Scientist: How does a nanobody grip a surface where exposed hydrophobic side chains lie among acidic ones? Covering the greasy patch risks stripping water from the charges beside it. That is the problem at this site on a carrier domain-containing protein from Actinomycetes.

The target sequence is: MHAEDARAELRQQIFSLLTEVAGGVLENQTIEADTEFPETGMSSIEYLALIEKIETKLDVFIDLEENEDLTTVDKFCDYLLEQVPSA

The starting nanobody is: EVQLLESGGGLVQPGGSLRLSCAASGFTVGSSDVSWVRQAPGKGPEWVSAIIRSFGEPDYADSVKGRFTISRDNSKNTLYLQMNSLRAEDTAVYYCAKLVGGPSSLRGYRGQGTLVTVSS

The two are predicted to dock like this:
Amino acid sequence: MHAEDARAELRQQIFSLLTEVAGGVLENQTIEADTEFPETGMSSIEYLALIEKIETKLDVFIDLEENEDLTTVDKFCDYLLEQVPSA
Amino acid sequence: EVQLLESGGGLVQPGGSLRLSCAASGFTVGSSDVSWVRQAPGKGPEWVSAIIRSFGEPDYADSVKGRFTISRDNSKNTLYLQMNSLRAEDTAVYYCAKLVGGPSSLRGYRGQGTLVTVSS
């Protein structure tokens, strides 16, 4: 899988999970890949649920202690592409 | 060495109040993502409240909103949960946590817990 295809696939997966955890809160908003989650009215509990779903779905660990700025879909993609071992 | 020690639990009447404390060492409470989680007997863990650095404001589960207040005292490196208007359904072991990953991550830190029993 090429790096561009992997990033596009990751972006779609993260948007899907975002809709699962915060769909009701975000129904009236357009969420872009660079939209800051705190600016959308998303709660911190919904953010933690998103982290949980990403970790479970992708079988990865997201280190919040070192990455306090994982607050957009694009930032998650950047972080996860560094974490996931190449096949 | 990250350590968290919860205290302040006990037996209380419905409508009563308790303040839980979480003494932290090995990290700075004021610059970390922190939360309170509870687990009632026979049930799974339930998020109660959190302070997440990138969100700025404390957040609460709907079941405790307006009754519970999370706070911290950075000079004592301590996290608090003020619980007012307690109900029987608030009976649980309460844990404070330093969040490192998602809630089910085995790498997160929590204390041994403190039991809160709300009963007539």
């Amino acid at each position: 899988m090429h790096a561009e295809d992997a990033r596009a696939e990751l972006r779609q997966q993260i948007f899907s999970l975002l809709t699962e955890v915060a769909g009701g809160v975000l129904e009236n908003q357009t969420i872009e890949a660079d939209t800051e989650f705190p600016e959308t009215g998303m709660s911190s509990i919904e953010y933690l649920a998103l982290i949980e779903k990403i970790e479970t779905k992708l079988d990865v660990f997201i280190d919040l202690e070192e990455n306090e700025d994982l607050t957009t879909v694009d930032k998650f993609c950047d972080y996860l592409l560094e974490q996931v071992p190449s096949a | 060495e990250v350590q968290l020690l919860e205290s302040g639990g006990g037996l209380v009447q419905p409508g009563g109040s308790l303040r839980l404390s979480c003494a932290a060492s090995g990290f700075t409470v004021g610059s970390s993502d922190v939360s309170w989680v509870r687990q009632a007997p026979g049930k799974g863990p339930e998020w109660v409240s959190a302070i997440i650095r990138s969100f700025g404001e404390p957040d609460y589960a709907d079941s405790v909103k307006g009754r519970f207040t999370i706070s911290r005292d950075n000079s004592k490196n301590t996290l608090y949960l003020q619980m007012n208007s307690l109900r029987a359904e608030d009976t649980a072991v309460y844990y404070c946590a330093k969040l490192v990953g998602g809630p089910s991550s085995l790498r997160g830190y929590r204390g041994q817990g403190t039991l809160v029993t709300v009963s007539s």

Colleague: Every structure and binding effect here is computed rather than measured. Residues are numbered sequentially along each chain, not by an antibody scheme. Each mutant is compared with the baseline, meaning the best design so far.

Scientist: What does S104N do in CDR3?

Colleague: It leaves predicted binding about the same. Ser104 only grazes the target's Glu52, whereas asparagine forms a hydrogen bond to it. That bond may merely replace one to water. The baseline keeps serine.

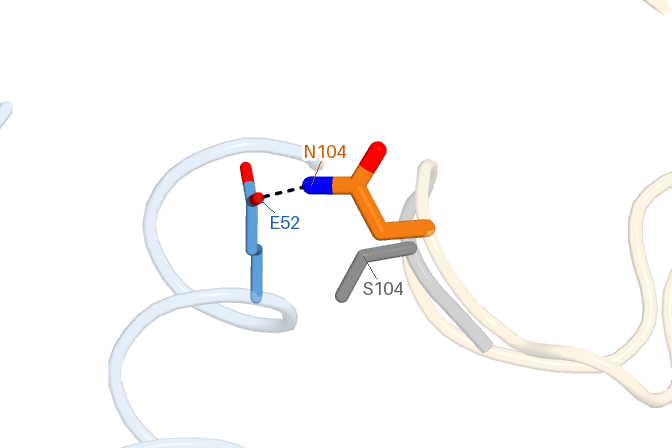
S104N beside target Glu52, with the old side chain gray, the new one orange and the target in blue. Only one of the repeated predictions is pictured each time, with dashes for its possible hydrogen bonds; the discussion ignores those that don't recur across predictions.

Scientist: And D59F, in CDR2?

Colleague: It is predicted to weaken binding. The binder's Asp59 rests against target Ser43 and hydrogen-bonds to both the backbone and side chain of target Ser44. The mutant cannot be placed reliably, but a phenyl ring could not supply those bonds, which probably explains the loss.

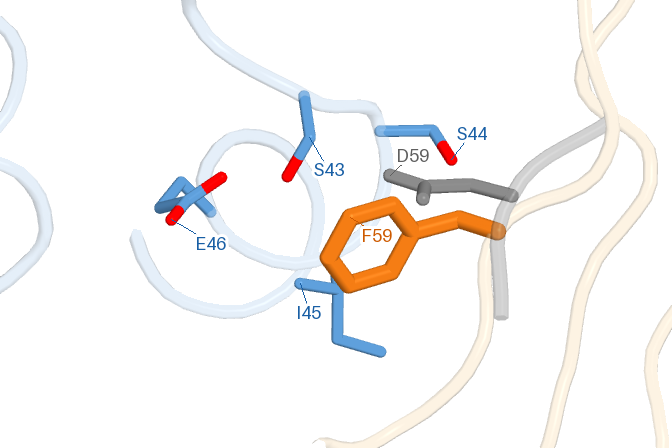
D59F with target Ser43, Ser44, Ile45 and Glu46.

Scientist: How about I52L in the same loop?

Colleague: Predicted binding is essentially unchanged. Both side chains lie against the target's Ser44, Tyr47 and Leu48, so this patch seems to accept either branching pattern in a hydrocarbon of that size. Ile52 stays.

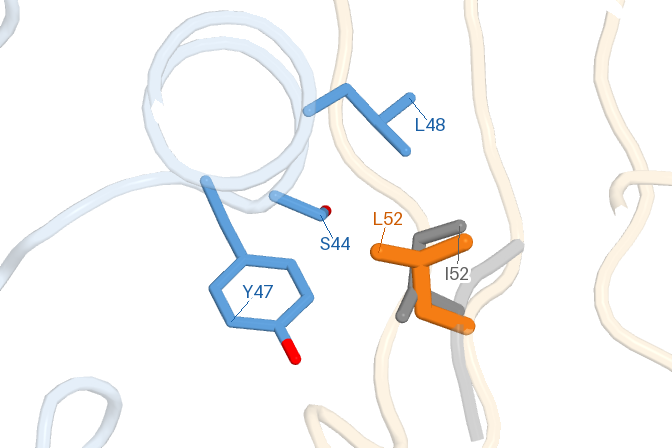
I52L with target Ser44, Tyr47 and Leu48.

Scientist: What happens with G102L and P103R together in CDR3?

Colleague: That mutant is a better predicted binder and becomes the baseline. Gly102 offers a backbone hydrogen bond to target Glu55, and Pro103 hardly reaches target Glu52. Now Leu102 nestles against the target's Leu48, Ile51, Glu52 and Leu64. Arg103 hydrogen-bonds with target Glu55 and the Val60 backbone, and forms a salt bridge with the target's Asp59. Covering a nonpolar patch and pairing with an acid are both plausible gains, but this comparison cannot separate them.

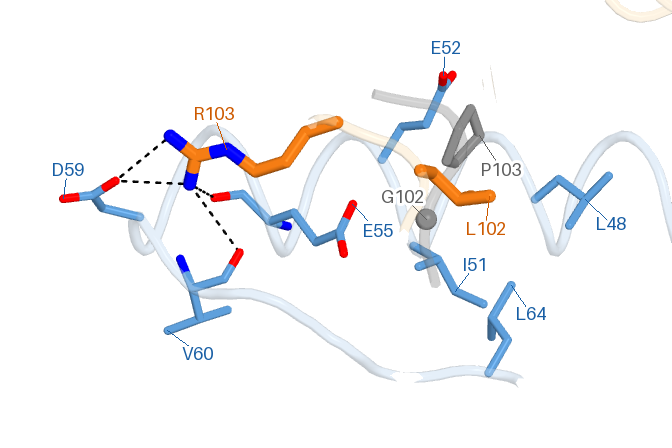
G102L and P103R, with the old binder laid onto the new pose, near target Leu48, Ile51, Glu55, Asp59 and Leu64.

Scientist: Suppose F55I in CDR2 is combined with L102E in CDR3?

Colleague: The pair is expected to hurt badly. In the baseline, Phe55 sits among the target's Phe37, Pro38, Ser43, Ser44 and Tyr47, while Leu102 covers the patch around target Leu48. No dependable pose emerges for the mutant. Two hydrophobic contacts are altered at once, so neither mutation takes the blame alone.

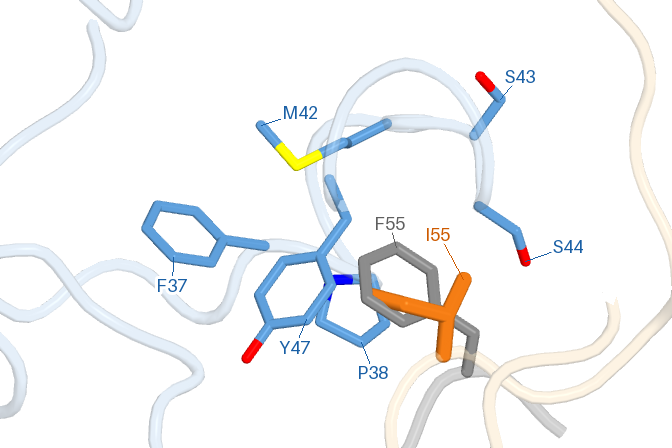
F55I among target Phe37, Pro38, Met42 and Tyr47.

Scientist: What about I52R in CDR2?

Colleague: It gives a far poorer predicted binder. Ile52 touches target Ser44, Tyr47 and Leu48, and the arginine version has no trustworthy placement. Since leucine is tolerated, I infer that a long, charged side chain is too bulky or too costly to bury here.

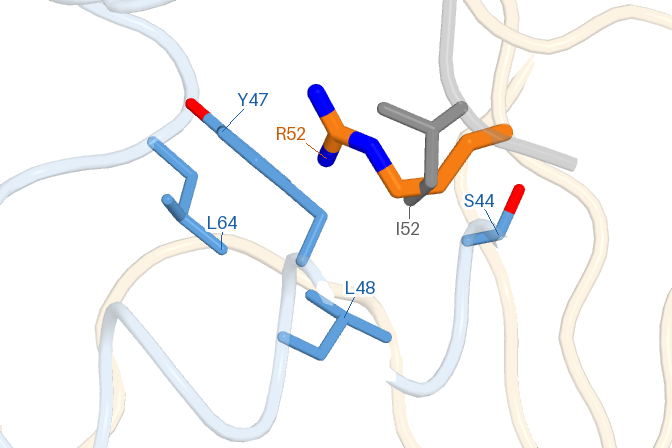
I52R with target Ser44, Tyr47, Leu48 and Leu64.

Scientist: And F55Y on its own?

Colleague: It is predicted to weaken binding sharply. Tyrosine adds just a hydroxyl to the ring lodged against target Phe37, Pro38 and Tyr47, yet the modelled complex becomes uncertain. The pocket may lack either room or a hydrogen-bond partner for that oxygen, so aromatic character alone seems insufficient.

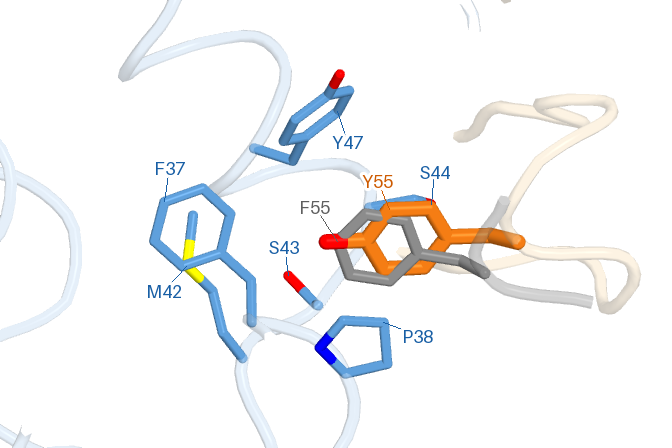
F55Y among target Phe37, Pro38, Met42 and Tyr47.

Scientist: In CDR3, how does L102G with R103L fare?

Colleague: It is a poorer predicted binder. Gly102 exchanges the leucine's packing for a backbone hydrogen bond to target Glu55. Leu103 lies against target Ile45, Leu48 and Ala49, away from the arginine's partners Glu55, Asp59 and Val60. Elsewhere, the binder's Arg107 trades a salt bridge with target Glu52 for contact with Phe61, and the binder's Ser104 bonds to that glutamate. The loop appears to rearrange without recovering what it loses.

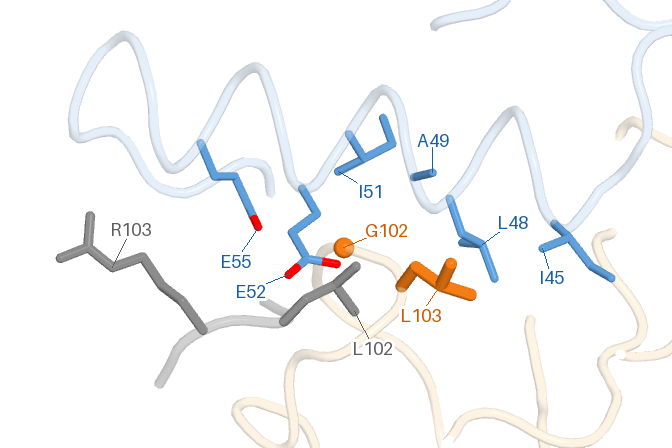
L102G and R103L, with the old binder laid onto the new pose, near target Ile45, Leu48, Ala49 and Glu55.

Scientist: What does L102E do alone?

Colleague: It is expected to hurt. Glu102 makes a backbone hydrogen bond to target Glu55 but gives up the packing on Leu48, Ile51, Glu52 and Leu64. The binder's Arg107 also loses its salt bridge to target Glu52. The neighbouring acids probably repel another carboxylate. The drop is smaller than with F55I included, suggesting that isoleucine there does damage of its own.

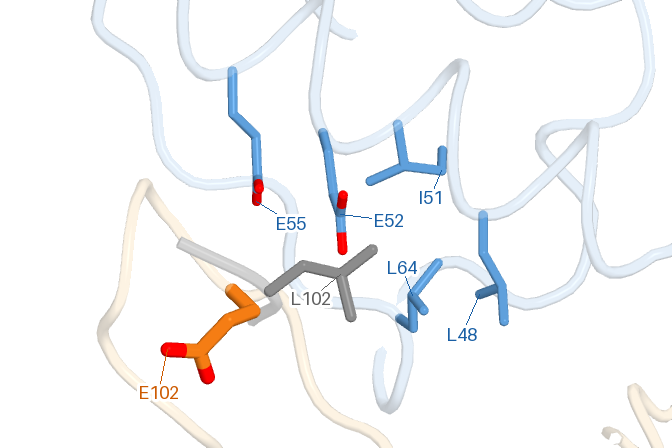
L102E with target Leu48, Ile51, Glu52, Glu55 and Leu64.

Scientist: What about E57R, in CDR2?

Colleague: It is predicted to strengthen binding, and joins Leu102 and Arg103 in the baseline. Glu57 has no lasting contact with the target, while arginine hydrogen-bonds to the backbone of target Met42. Arginine can donate to a carbonyl, which glutamate cannot, and reversing the charge probably suits this acidic protein too.

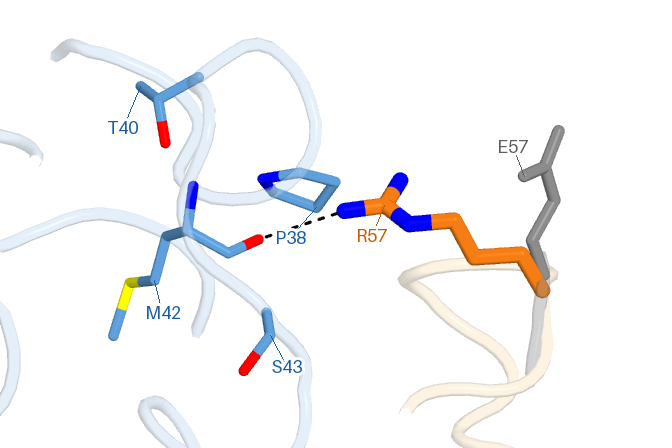
E57R near target Pro38, Thr40, Met42 and Ser43.

Scientist: And R53F, nearby?

Colleague: That makes a poorer predicted binder. Arg53 lies along target Glu68 and forms a salt bridge with it, whereas phenylalanine finds no stable partner. Losing the charge pair is the likely cost.

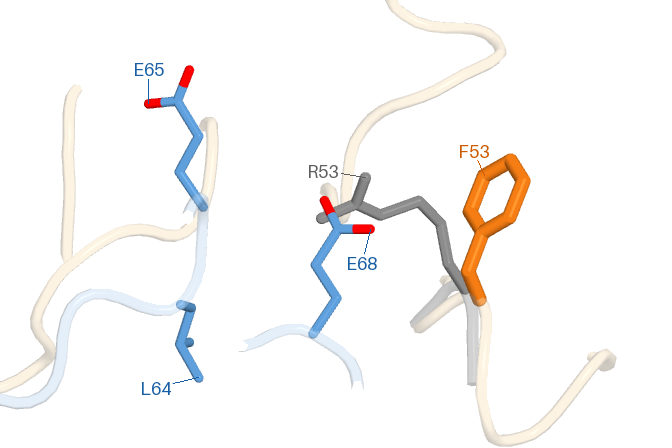
R53F with target Leu64, Glu65 and Glu68.

Scientist: What happens with L102G by itself?

Colleague: Predicted binding stays about level, and the baseline retains leucine. Packing on target Leu48, Ile51, Glu52 and Leu64 gives way to a backbone hydrogen bond with Glu55, and the binder's Arg103 loses its salt bridge to target Asp59. The contacts do not explain why this costs so little. The result hints that Arg103 supplies much of the earlier paired gain, though the background now includes Arg57.

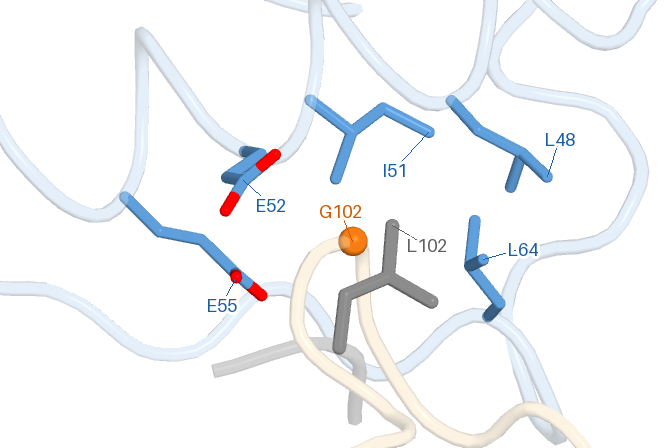
L102G with target Leu48, Ile51, Glu52, Glu55 and Leu64.

Scientist: How about F55L in CDR2 with R103D in CDR3?

Colleague: Together they are predicted to weaken binding greatly, leaving no reliable pose. Leucine lacks the flat ring that meets target Phe37 and Tyr47. Aspartate puts negative charge where Arg103 engages the target's Glu55 and Asp59. Poor fit, repulsion or both could be responsible.

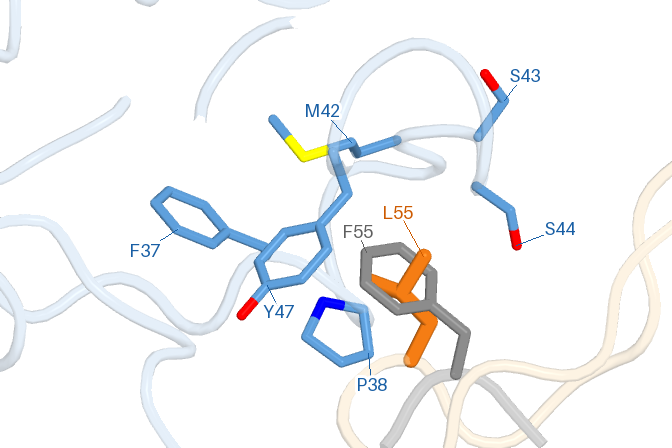
F55L among target Phe37, Pro38, Met42 and Tyr47.

Scientist: And S54N in CDR2 with R103N?

Colleague: This is a much poorer predicted binder. Ser54 only brushes target Pro38, Glu68 and Thr71, while Arg103 bonds with target Glu55 and Asp59. The mutant's placement is uncertain. Asn103 lacks arginine's reach and charge, and Asn54 might crowd its surroundings, but their effects cannot be separated.

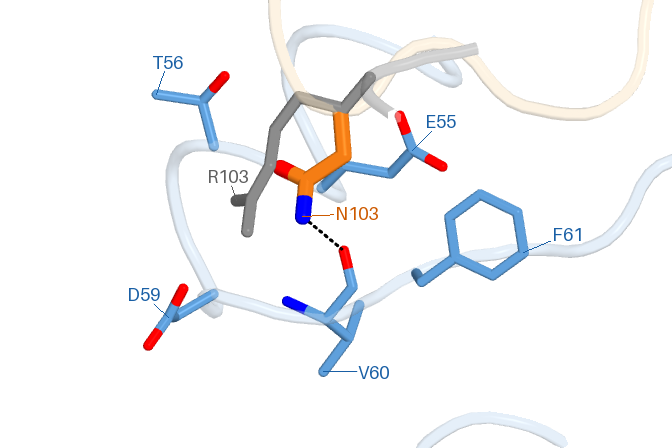
R103N near target Glu55, Thr56, Asp59, Val60 and Phe61.

Scientist: What of R57L in CDR2 plus S104I in CDR3?

Colleague: The combination is expected to hurt. Arg57 loses its hydrogen bond to the target's Met42 backbone, and Ser104 loses the contact it makes with target Phe61 in this baseline. Neither replacement engages the target consistently, so the added hydrophobic surface seems to go unused. Either loss could matter.

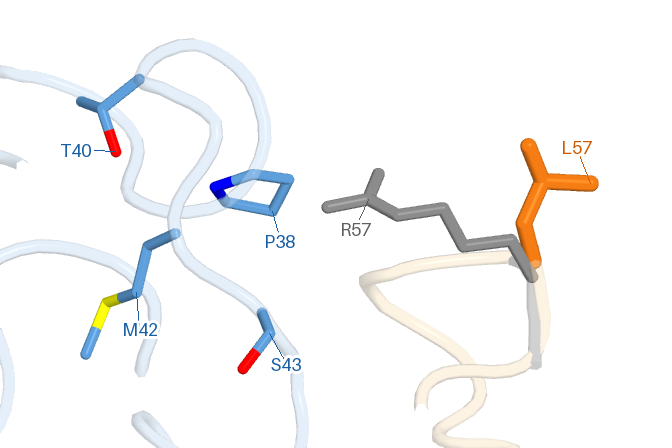
R57L near target Pro38, Thr40, Met42 and Ser43.

Scientist: What does G101V do in CDR3?

Colleague: It is expected to help, and is carried into the baseline. Gly101 scarcely meets target Ile62, whereas valine rests on target Phe61 and Asp63. The binder's framework Trp47 loses a contact with target Glu52, apparently an affordable price. Valine may both fill space and restrain a flexible loop.

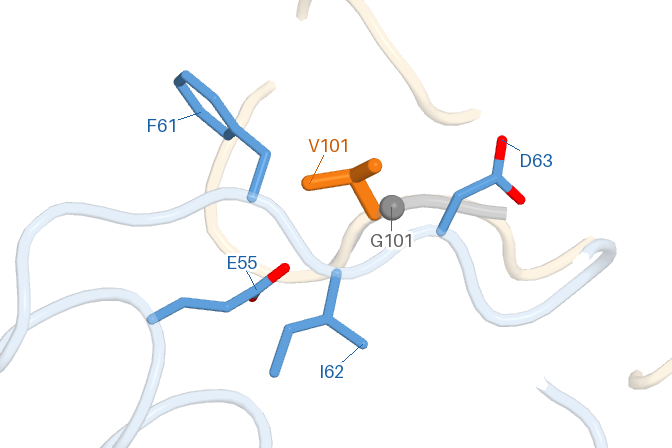
G101V with target Glu55, Phe61, Ile62 and Asp63.

Scientist: And L102G on this baseline?

Colleague: Here it is predicted to weaken binding. Leu102 covers target Leu48, Ile51, Glu52 and Leu64 and makes a backbone hydrogen bond to Glu55, while glycine only skims target Glu55 and Phe61. The binder's Val101 also loses its hold on target Phe61 and Asp63. Since the same mutation is about neutral beside Gly101, leucine may support the loop shape that valine needs. Leu102 stays.

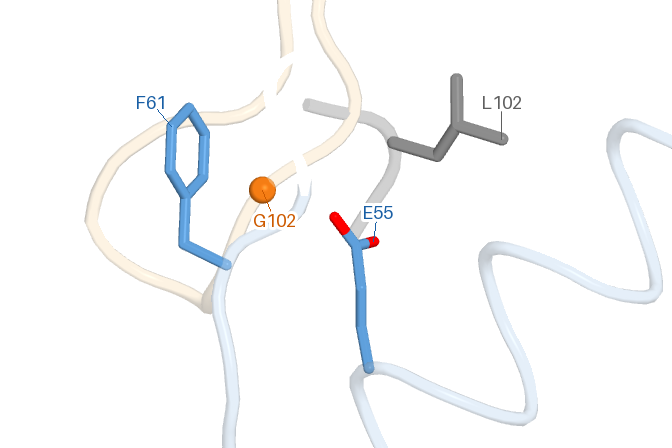
L102G, with the old binder laid onto the new pose, near target Glu55 and Phe61.

Scientist: How do S54E and F55L fare together in CDR2?

Colleague: They yield a far poorer predicted binder with no well-defined pose. Ser54 sits at the fringe of target Pro38, Tyr47, Glu68 and Thr71, so glutamate could meet repulsion from Glu68. Leu55 again removes the ring from the pocket by target Phe37. F55L never appears alone, so its share remains an inference.

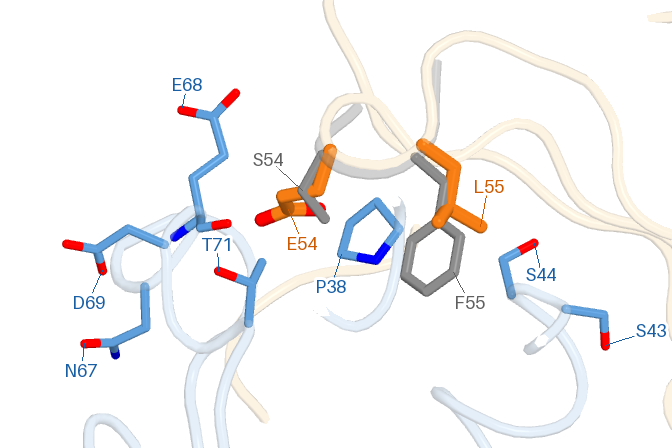
S54E and F55L, with the mutant laid onto the earlier design's pose, near target Pro38, Ser44, Glu68 and Thr71.

Scientist: And A50R with R53N, also in CDR2?

Colleague: They are expected to hurt severely, and the complex cannot be modelled with confidence. Ala50 lightly touches target Ser44, Ile45 and Leu48, where arginine may not fit. Asn53 cannot reproduce Arg53's salt bridge with target Glu68, and may be too short for its hydrogen bond to the target's Leu64 backbone. Both mutations could contribute.

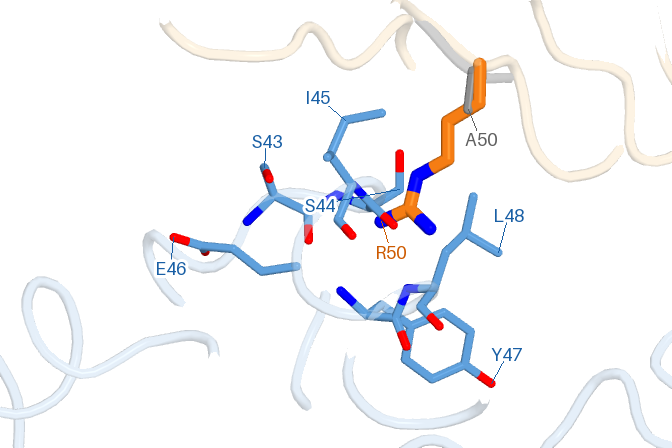
A50R, with the mutant laid onto the earlier design's pose, near target Ser44, Ile45, Tyr47 and Leu48.

Scientist: Which design comes out best overall?

Colleague: The one carrying E57R, G101V, G102L and P103R, a far better predicted binder than the start, with a confidently modelled interface.

Its sequence is: EVQLLESGGGLVQPGGSLRLSCAASGFTVGSSDVSWVRQAPGKGPEWVSAIIRSFGRPDYADSVKGRFTISRDNSKNTLYLQMNSLRAEDTAVYYCAKLVVLRSSLRGYRGQGTLVTVSS

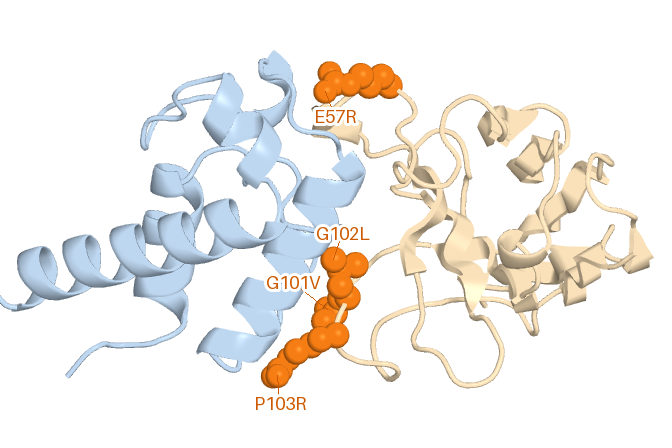
The whole final complex, with the target pale blue, the binder pale orange and side chains that differ from the start as orange spheres.

Scientist: So what does this target want from a binder?

Colleague: The predictions favor fitted hydrophobic contacts bordered by arginines. In the binder's CDR2, that means phenylalanine at 55, isoleucine or leucine at 52, and Asp59 bonding to target Ser44. In CDR3, Val101 and Leu102 seem to work together, covering target Phe61 and the patch around Leu48. Around these, the binder's Arg53 pairs with target Glu68, Arg57 reaches the backbone of target Pro38 and Met42, and Arg103 engages target Glu55 and Asp59.

The model also has the binder's Trp47 and Leu99 against target Leu48, Lys98 paired with target Glu65, and Val100 bonded backbone to backbone with target Leu64, though no mutant tests these positions.

The predictions disfavor arginine at binder position 52, tyrosine at 55, glutamate at 102, and phenylalanine in place of the polar contacts at 53 or 59. Less directly, the paired mutants caution against an aliphatic residue at 55 or giving up Arg103. Even on this acidic target, positive charge is expected to help where it can reach an acid or a backbone carbonyl, and to hurt where it displaces a snug hydrophobic side chain.